Biochemist: The target is a DUF1311 domain-containing protein from Acinetobacter, with this sequence: MKKFLISFLVSCPIIAYADYSTYFNKCSDESTGITSEILDCIGLEIDYQDDRLNKAYKKLQQQLTKSEKLKLRDEQRAWIKTRDRNVNQIYKTQDGTRADINGRSLYLELTMKQANKLERRIK

The starting design is a 77-residue minibinder: MLKKLSKKSKKKLKKLLKFILKYLKKGKKIFGPNYYMLFGDDDDDIDDDDFEAISSIARKFIKRGDIKELERFIKKL

Structure prediction before any mutation:
């Protein structure tokens, strides 16, 4: 049985998939142990990654044909629906501050990863 | 700060704010604007300054979560 183990080396190997901002990494490292500080770090990074995703979406659309724009729009709408369902499920099954940390962290992670995905498609 | 949106951009802002209002009224969690709603009905290219203003306005109402304030603002658009 043959498996393709060929990893294609990209021109930018180990690209920083534009993960979390350097500010967020410092903020979250300095705030370990205090919940309100962690939530503040997450909240600011959500604003950053949401803006990043929106800009990537707008820039990618400018490079697409009309039919490709419609497909991207439908994919993004479906993705938002799935993201929001998964986040709301955390709030249905967990309570209090734990739900806030876990729910906001999931929103942030999924949004950051989607921004990476769209940015990789921009020429 | 920015109040000079094009007619197209005001229409898209209104659509986005109505979507946010729907989430707030249902008690659903929303943490950021959903940009695809601004684009989805038409193949419109929103100028970058208007895009930033729309995003900023929407984020403000999401963070405040004040349904009545948002309803009043939508009526003025």
């Amino acid at each position: 049985m043959k498996k393709f183990l060929i990893s294609f080396l990209v021109s930018c190997p180990i690209i920083a998939y534009a993960d979390y901002s350097t500010y967020f990494n410092k903020c979250s490292d300095e705030s370990t142990g205090i919940t309100s500080e962690i939530l503040d770090c997450i909240g600011l990074e959500i604003d950053y990654q949401d803006d990043r995703l929106n800009k990537a979406y707008k820039k990618l659309q400018q490079q697409l044909t009309k039919s490709e724009k419609l497909k991207l729009r439908d994919e993004q709408r479906a993705w938002i629906k799935t993201r929001d369902r998964n986040v709301n499920q955390i709030y249905k099954t967990q309570d209090g501050t734990r739900a806030d940390i876990n729910g906001r962290s999931l929103y942030l992670e999924l949004t950051m990863k989607q921004a990476n995905k769209l940015e990789r498609r921009i020429k | 700060m920015l109040k000079k949106l094009s007619k197209k951009s005001k229409k898209k802002l209104k659509k986005l704010l109505k979507f946010i209002l729907k989430y707030l009224k249902k008690g659903k969690k929303i943490f950021g604007p959903n940009y695809y709603m601004l684009f989805g009905d038409d193949d419109d290219d929103i100028d970058d300054d208007d895009f930033e203003a729309i995003s900023s306005i929407a984020r403000k109402f999401i963070k405040r979560g004040d349904i009545k304030e948002l309803e009043r603002f939508i009526k003025k658009l």

How does it sit?

Structural biologist: The structures and binding effects here are all computed, and none is measured. The binder lies across the target's helices. Its loop residue F31 packs against target I46, Y91, R104 and Y107, and the G32 backbone hydrogen-bonds to Y107. Its second helix meets target Y57, R77, I80 and R83, while its third forms salt bridges with target D47, D50, K55 and K58.

Biochemist: If G32I and Y36L were made in the binder, would binding suffer?

Structural biologist: Yes, the predicted loss is large. I32 keeps the backbone bond to target Y107 but adds a branched side chain against D50, where the loop may need glycine's flexibility. In the second helix, L36 trades the tyrosine's packing on target R77 and I80 for Y57. Either substitution could be responsible.

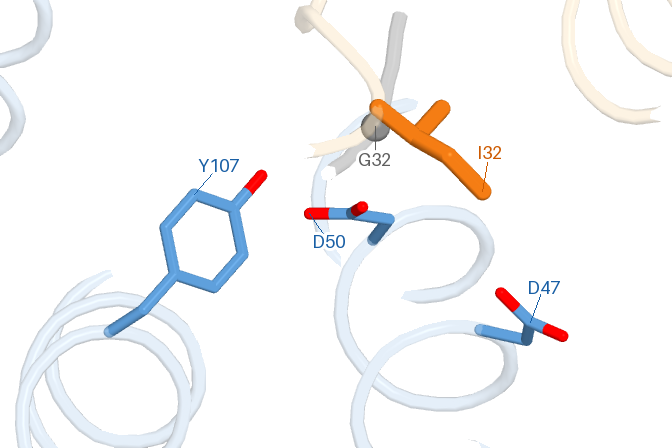
G32I near target D47, D50 and Y107, with the old side chain gray, the new one orange and target residues blue. Dashes in these pictures mark polar contacts in a single prediction; only those that persist from model to model count as bonds in the text.

Biochemist: Would the D41N, F51V variant bind better or worse than the running best?

Structural biologist: Worse, by prediction. Neutralizing loop residue D41 removes its salt bridge to target R77. In the third helix, valine seems too short to replace the phenylalanine's packing on target N54 and K58.

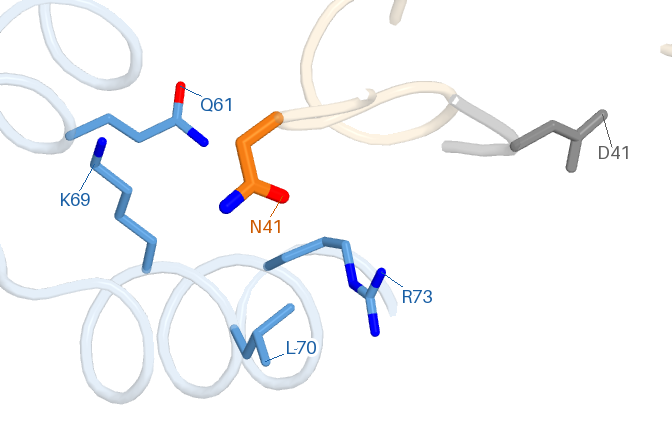
D41N near target Q61, L70 and R73, with the old binder laid onto the new pose.

Biochemist: Should K29L, G32F and F39T be avoided?

Structural biologist: As a set, yes: predicted binding drops sharply. L29 still packs on target Y91, but the backbone bond to N88 goes. F32 loses the bond to target Y107, and T39 gives up the ring that lay against Y57.

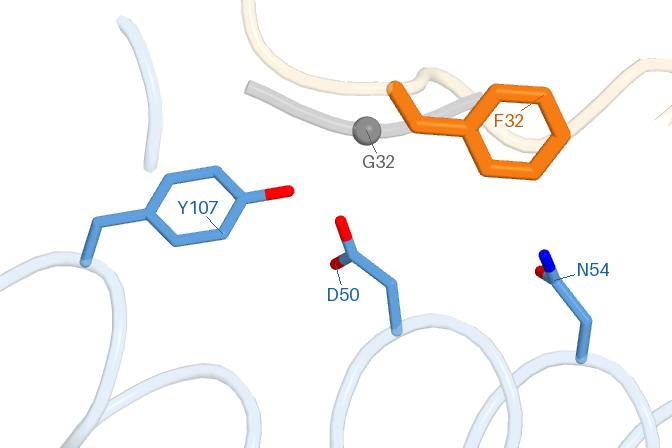
G32F near target D50, N54 and Y107.

Biochemist: Would binding suffer with K29Y, F39L and D48W?

Structural biologist: Yes, it is expected to weaken. Y29 keeps the lysine's contacts with target N88 and Y91, so I suspect the other changes. L39 leaves target Y57, and W48 merely rests against K58, where aspartate made a salt bridge.

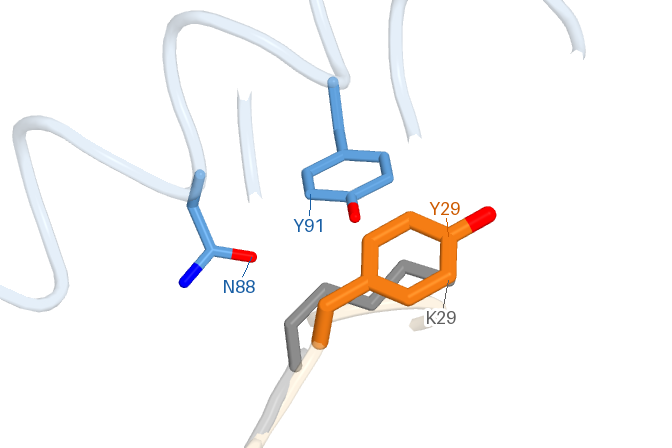
K29Y near target N88 and Y91.

Biochemist: Would F31L, P33T and L38E bind better or worse?

Structural biologist: Better, in the prediction, so this becomes the running best. Proline only packed on target D50, whereas threonine, with a hydroxyl and a free backbone NH, hydrogen-bonds to D50 and N54. Binder N34 gains bonds to those residues too. This polar network plausibly explains the gain, since L31 retains only the packing on target R104 and Y107, and E38 just grazes R77.

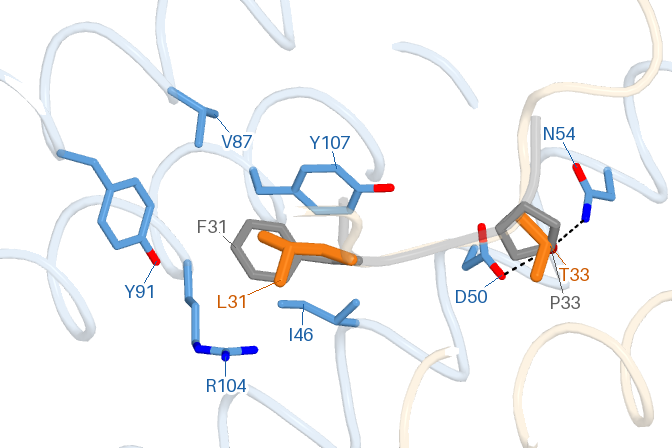
F31L and P33T near target I46, D50, N54, Y91, R104 and Y107.

Biochemist: Should L31K, Y35A and D47A be avoided?

Structural biologist: Together, yes. Predicted binding falls steeply, and the binder has no reliable placement. Y35 had packed on target I80 and bonded to D84, which alanine cannot reproduce, and K31 would bring positive charge near target R104. Binder D47 had hardly any contact to lose.

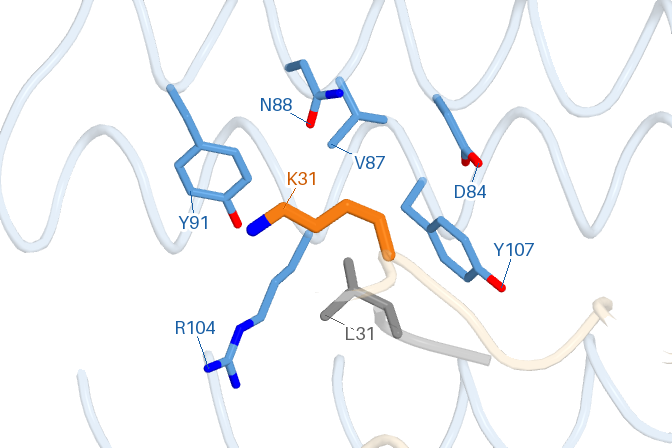
L31K near target Y91, R104 and Y107.

Biochemist: If K29V and G40E were made, would binding suffer?

Structural biologist: No, it is predicted to improve, and both carry forward. V29 keeps the packing on target Y91, restores the backbone bond to N88 and removes a positive charge near R104, probably easing repulsion. E40, like the glycine, only brushes target R73 and R77, though its charge may suit them.

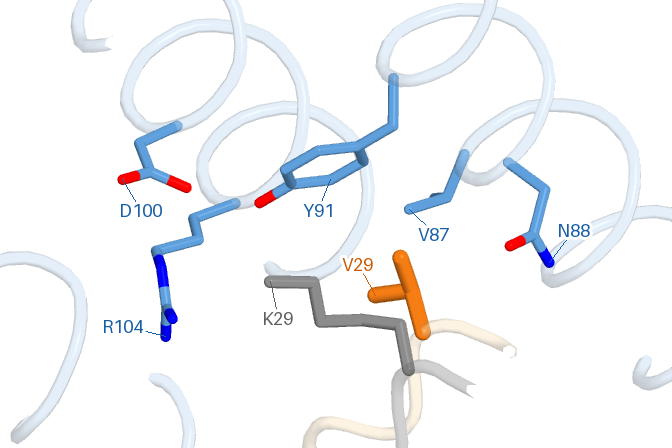
K29V near target N88, Y91 and R104.

Biochemist: Would N34Y, S55L and R59N do better or worse than the running best?

Structural biologist: Far worse, as modelled, with no trustworthy pose. N34, at the start of the second helix, had bonded to target D50, N54 and R83, and a tyrosine may not fit there. The third helix also gives up the S55 hydroxyl that bonded to target N54 and the R59 charge that paired with D50.

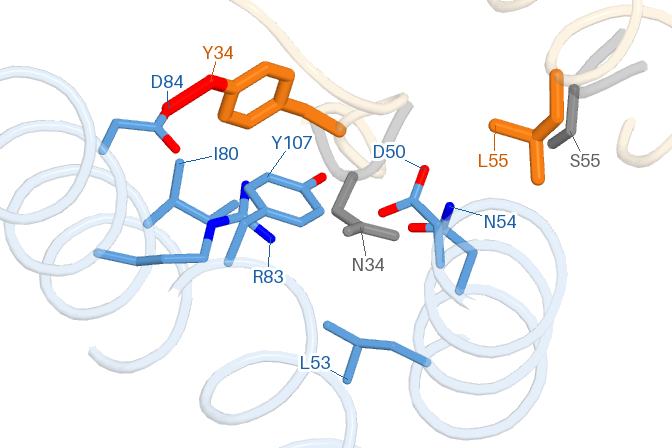
N34Y and S55L near target D50, L53, N54 and R83.

Biochemist: Should T33R, N34Y and K63Y be avoided?

Structural biologist: Yes, this combination is predicted to bind far worse, again without a settled pose. Long or bulky side chains replace both small residues that bonded to target D50 and N54, and tyrosine cannot replace K63's salt bridge to target D47. N34Y is a recurring suspect, but never appears alone.

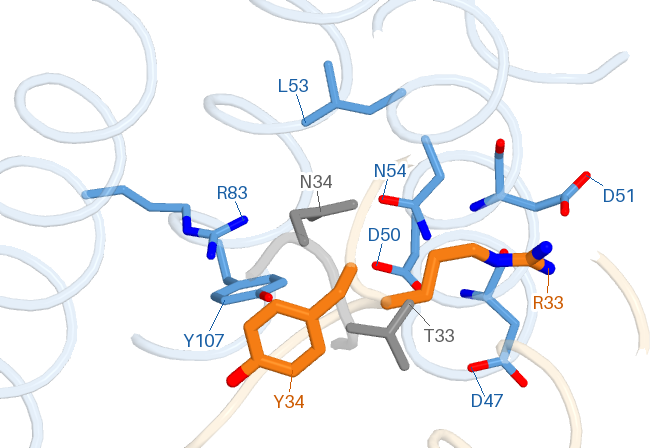
N34Y and T33R near target D50, N54 and R83, with the variant laid onto the earlier design's pose.

Biochemist: Would G32V, D47E and E52D hurt binding?

Structural biologist: Yes, badly, according to the prediction. V32 packs on target D50 and Y107 but loses the backbone bond to Y107, and neighboring N34 loses its bond to N54, suggesting a displaced loop. The shorter D52 loses the salt bridge to target K55 while staying near negative D51. Binder E47 makes no lasting contact.

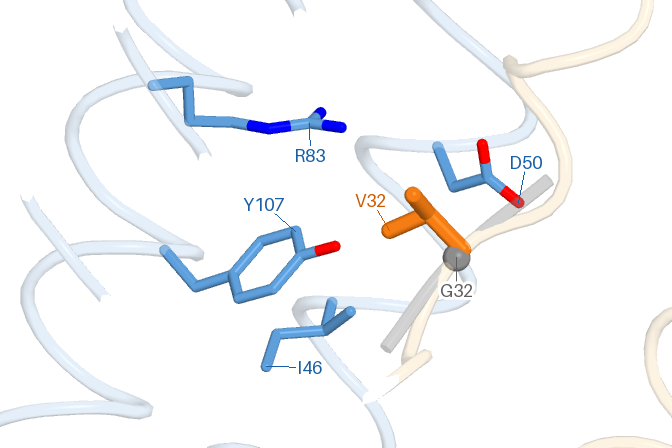
G32V near target I46, D50 and Y107.

Biochemist: Would N34V, M37E and F51Y bind better or worse?

Structural biologist: Much worse, computationally. V34 packs on target D50, L53 and I80, but its side chain cannot hydrogen-bond. M37 had spread across target Y57, R73, Q76 and I80, whereas glutamate packs only on R77. Y51 gains a bond to target N54 but leaves K58.

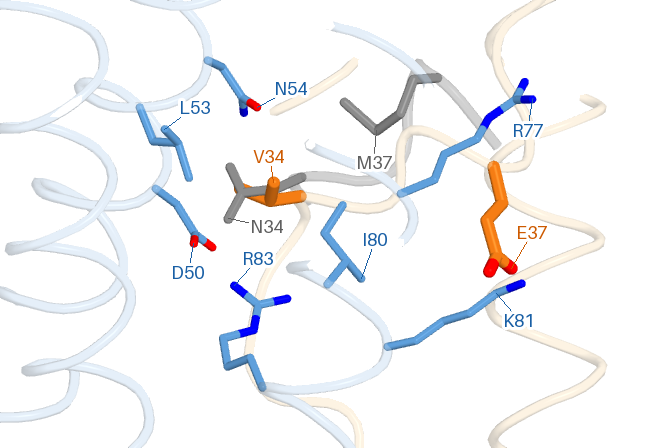
N34V and M37E near target D50, N54, R77, I80 and R83.

Biochemist: Should T33S, E38V and E52Q be avoided?

Structural biologist: Yes, together they bring a large predicted drop. S33 keeps threonine's bonds to target D50 and N54, and V38 gains a backbone bond to R77. Q52 loses the salt bridge to target K55 but also sheds a like charge near D51. These contacts don't explain so large a loss.

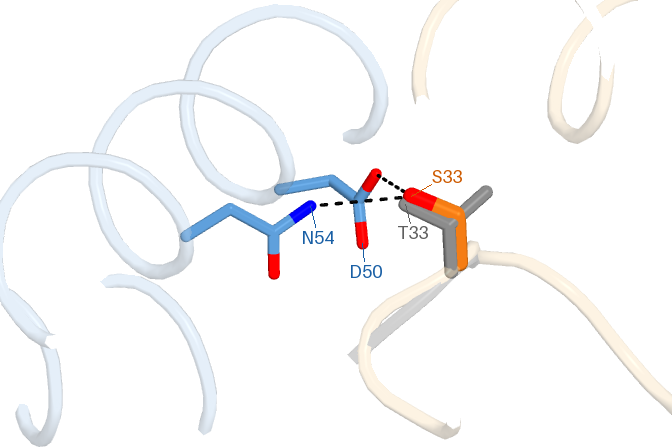
T33S near target D50 and N54.

Biochemist: If Y23R, N34Q and K63L were made, would binding suffer?

Structural biologist: Yes, modelled binding falls a long way. In the first helix, R23 only skims target D84, to which tyrosine had bonded, and L63 loses the salt bridge to target D47. Q34 keeps asparagine's bonding partners, though its extra length may shift the binder: Y35 loses target R83, and D48 loses K58.

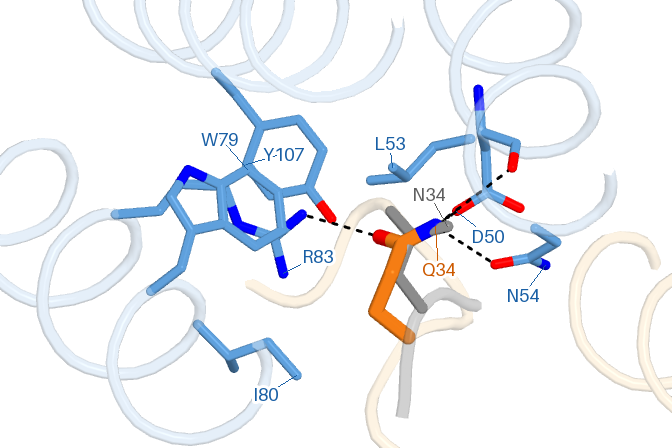
N34Q near target D50, N54, I80 and R83.

Biochemist: Would V29Y, I46S and F51L bind better or worse than the running best?

Structural biologist: Neither; the prediction is about the same, so the running best stays. Y29 keeps target Y91 but loses the backbone bond to N88, S46 loses its backbone bond to target K58, and L51 packs on K58 but no longer on N54. New contacts from binder Y36, E38 and E40 to target Y57 and R77 may compensate.

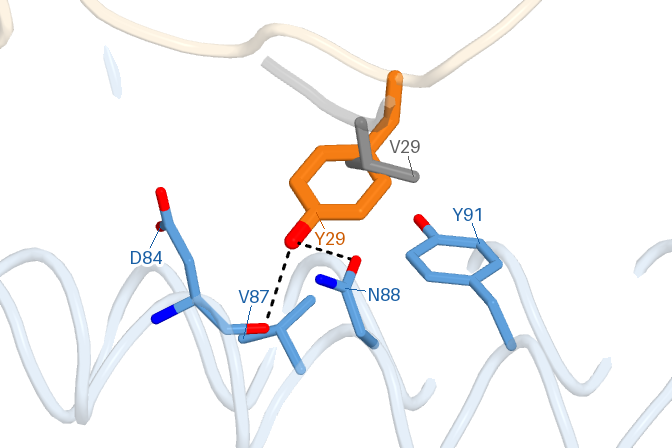
V29Y near target N88 and Y91.

Biochemist: Should L31Y, E40V and D48L be avoided?

Structural biologist: As a group, yes; the expected loss is large. Y31 actually reaches further than leucine, adding target I46 and Y91. But L48 loses the salt bridge to target K58, and V40 removes negative charge near R73 and R77. Those charges may matter, or the ring may disturb the loop, since binder N34 also loses contacts.

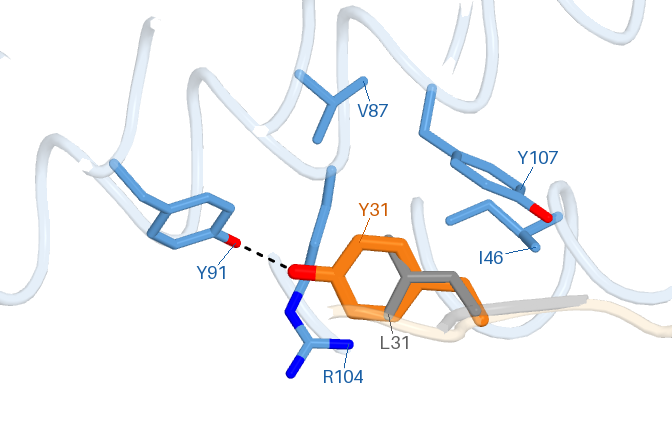
L31Y near target I46, Y91, R104 and Y107.

Biochemist: Would binding suffer with N34S and E38L?

Structural biologist: Yes, it is predicted to decline. S34 still bonds to target D50 and R83 but loses N54 and L53, probably because it is shorter. L38 packs on target R77 and I80, which glutamate only grazed, yet that apparently isn't enough.

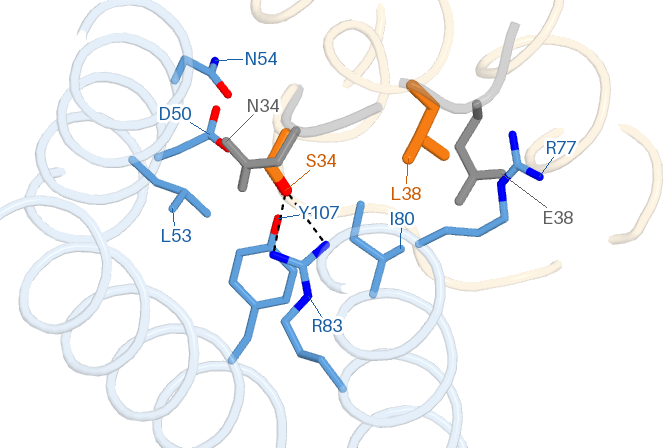
N34S and E38L near target D50, N54, R77, I80 and R83.

Biochemist: Would Y23R, V29W and L31M bind better or worse?

Structural biologist: Better, as predicted, and all three are kept. Tryptophan's broad ring extends valine's packing on target Y91 to D84, V87, N88 and Y107, and W29 hydrogen-bonds to N88. Flexible M31 adds target I46 and Y91 to leucine's contacts. R23 now forms a salt bridge with target D84, which it missed earlier, so its value probably depends on its neighbors.

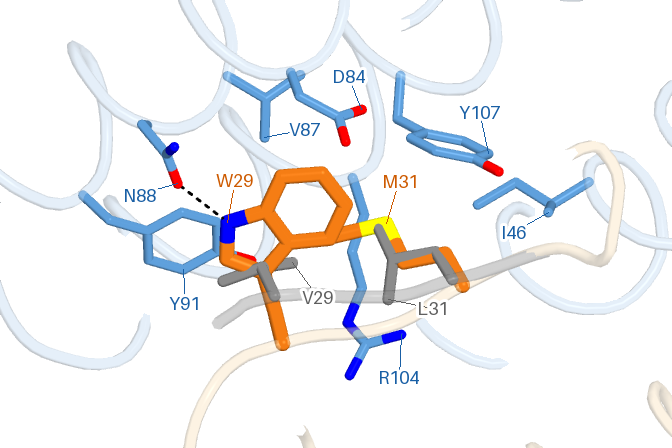
V29W and L31M near target I46, V87, N88, Y91, R104 and Y107.

Biochemist: Which design is best overall?

Structural biologist: That last variant, which has a confidently modelled interface and is predicted to bind far better than the start. It carries Y23R, K29W, F31M, P33T, L38E and G40E: MLKKLSKKSKKKLKKLLKFILKRLKKGKWIMGTNYYMEFEDDDDDIDDDDFEAISSIARKFIKRGDIKELERFIKKL

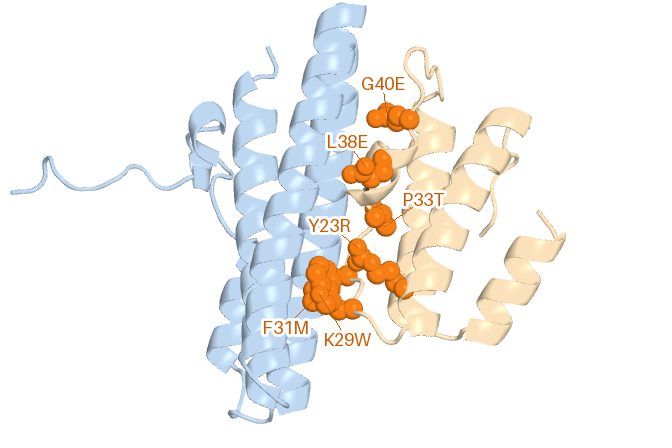
The final complex, with the target pale blue, the binder pale orange and side chains that differ from the start as orange spheres.

Biochemist: What does this target want from a binder?

Structural biologist: Substitutions always came in groups, so individual credit is uncertain. The predictions favor tryptophan at binder position 29 and methionine at 31, covering the surface around target Y91 and Y107. They then favor glycine at 32, threonine at 33 and asparagine at 34, bonding to target Y107, D50, N54 and R83. Binder Y35 and M37 supply packing on target I80.

Around that core, they favor complementary charge: binder R23 facing target D84, R59 and K63 facing the acidic D47, D50 and D51, and acidic residues near target R73 and R77. They argue against side chains at binder position 32, replacing N34, lysine near target R104, and trading salt bridges for nonpolar contact.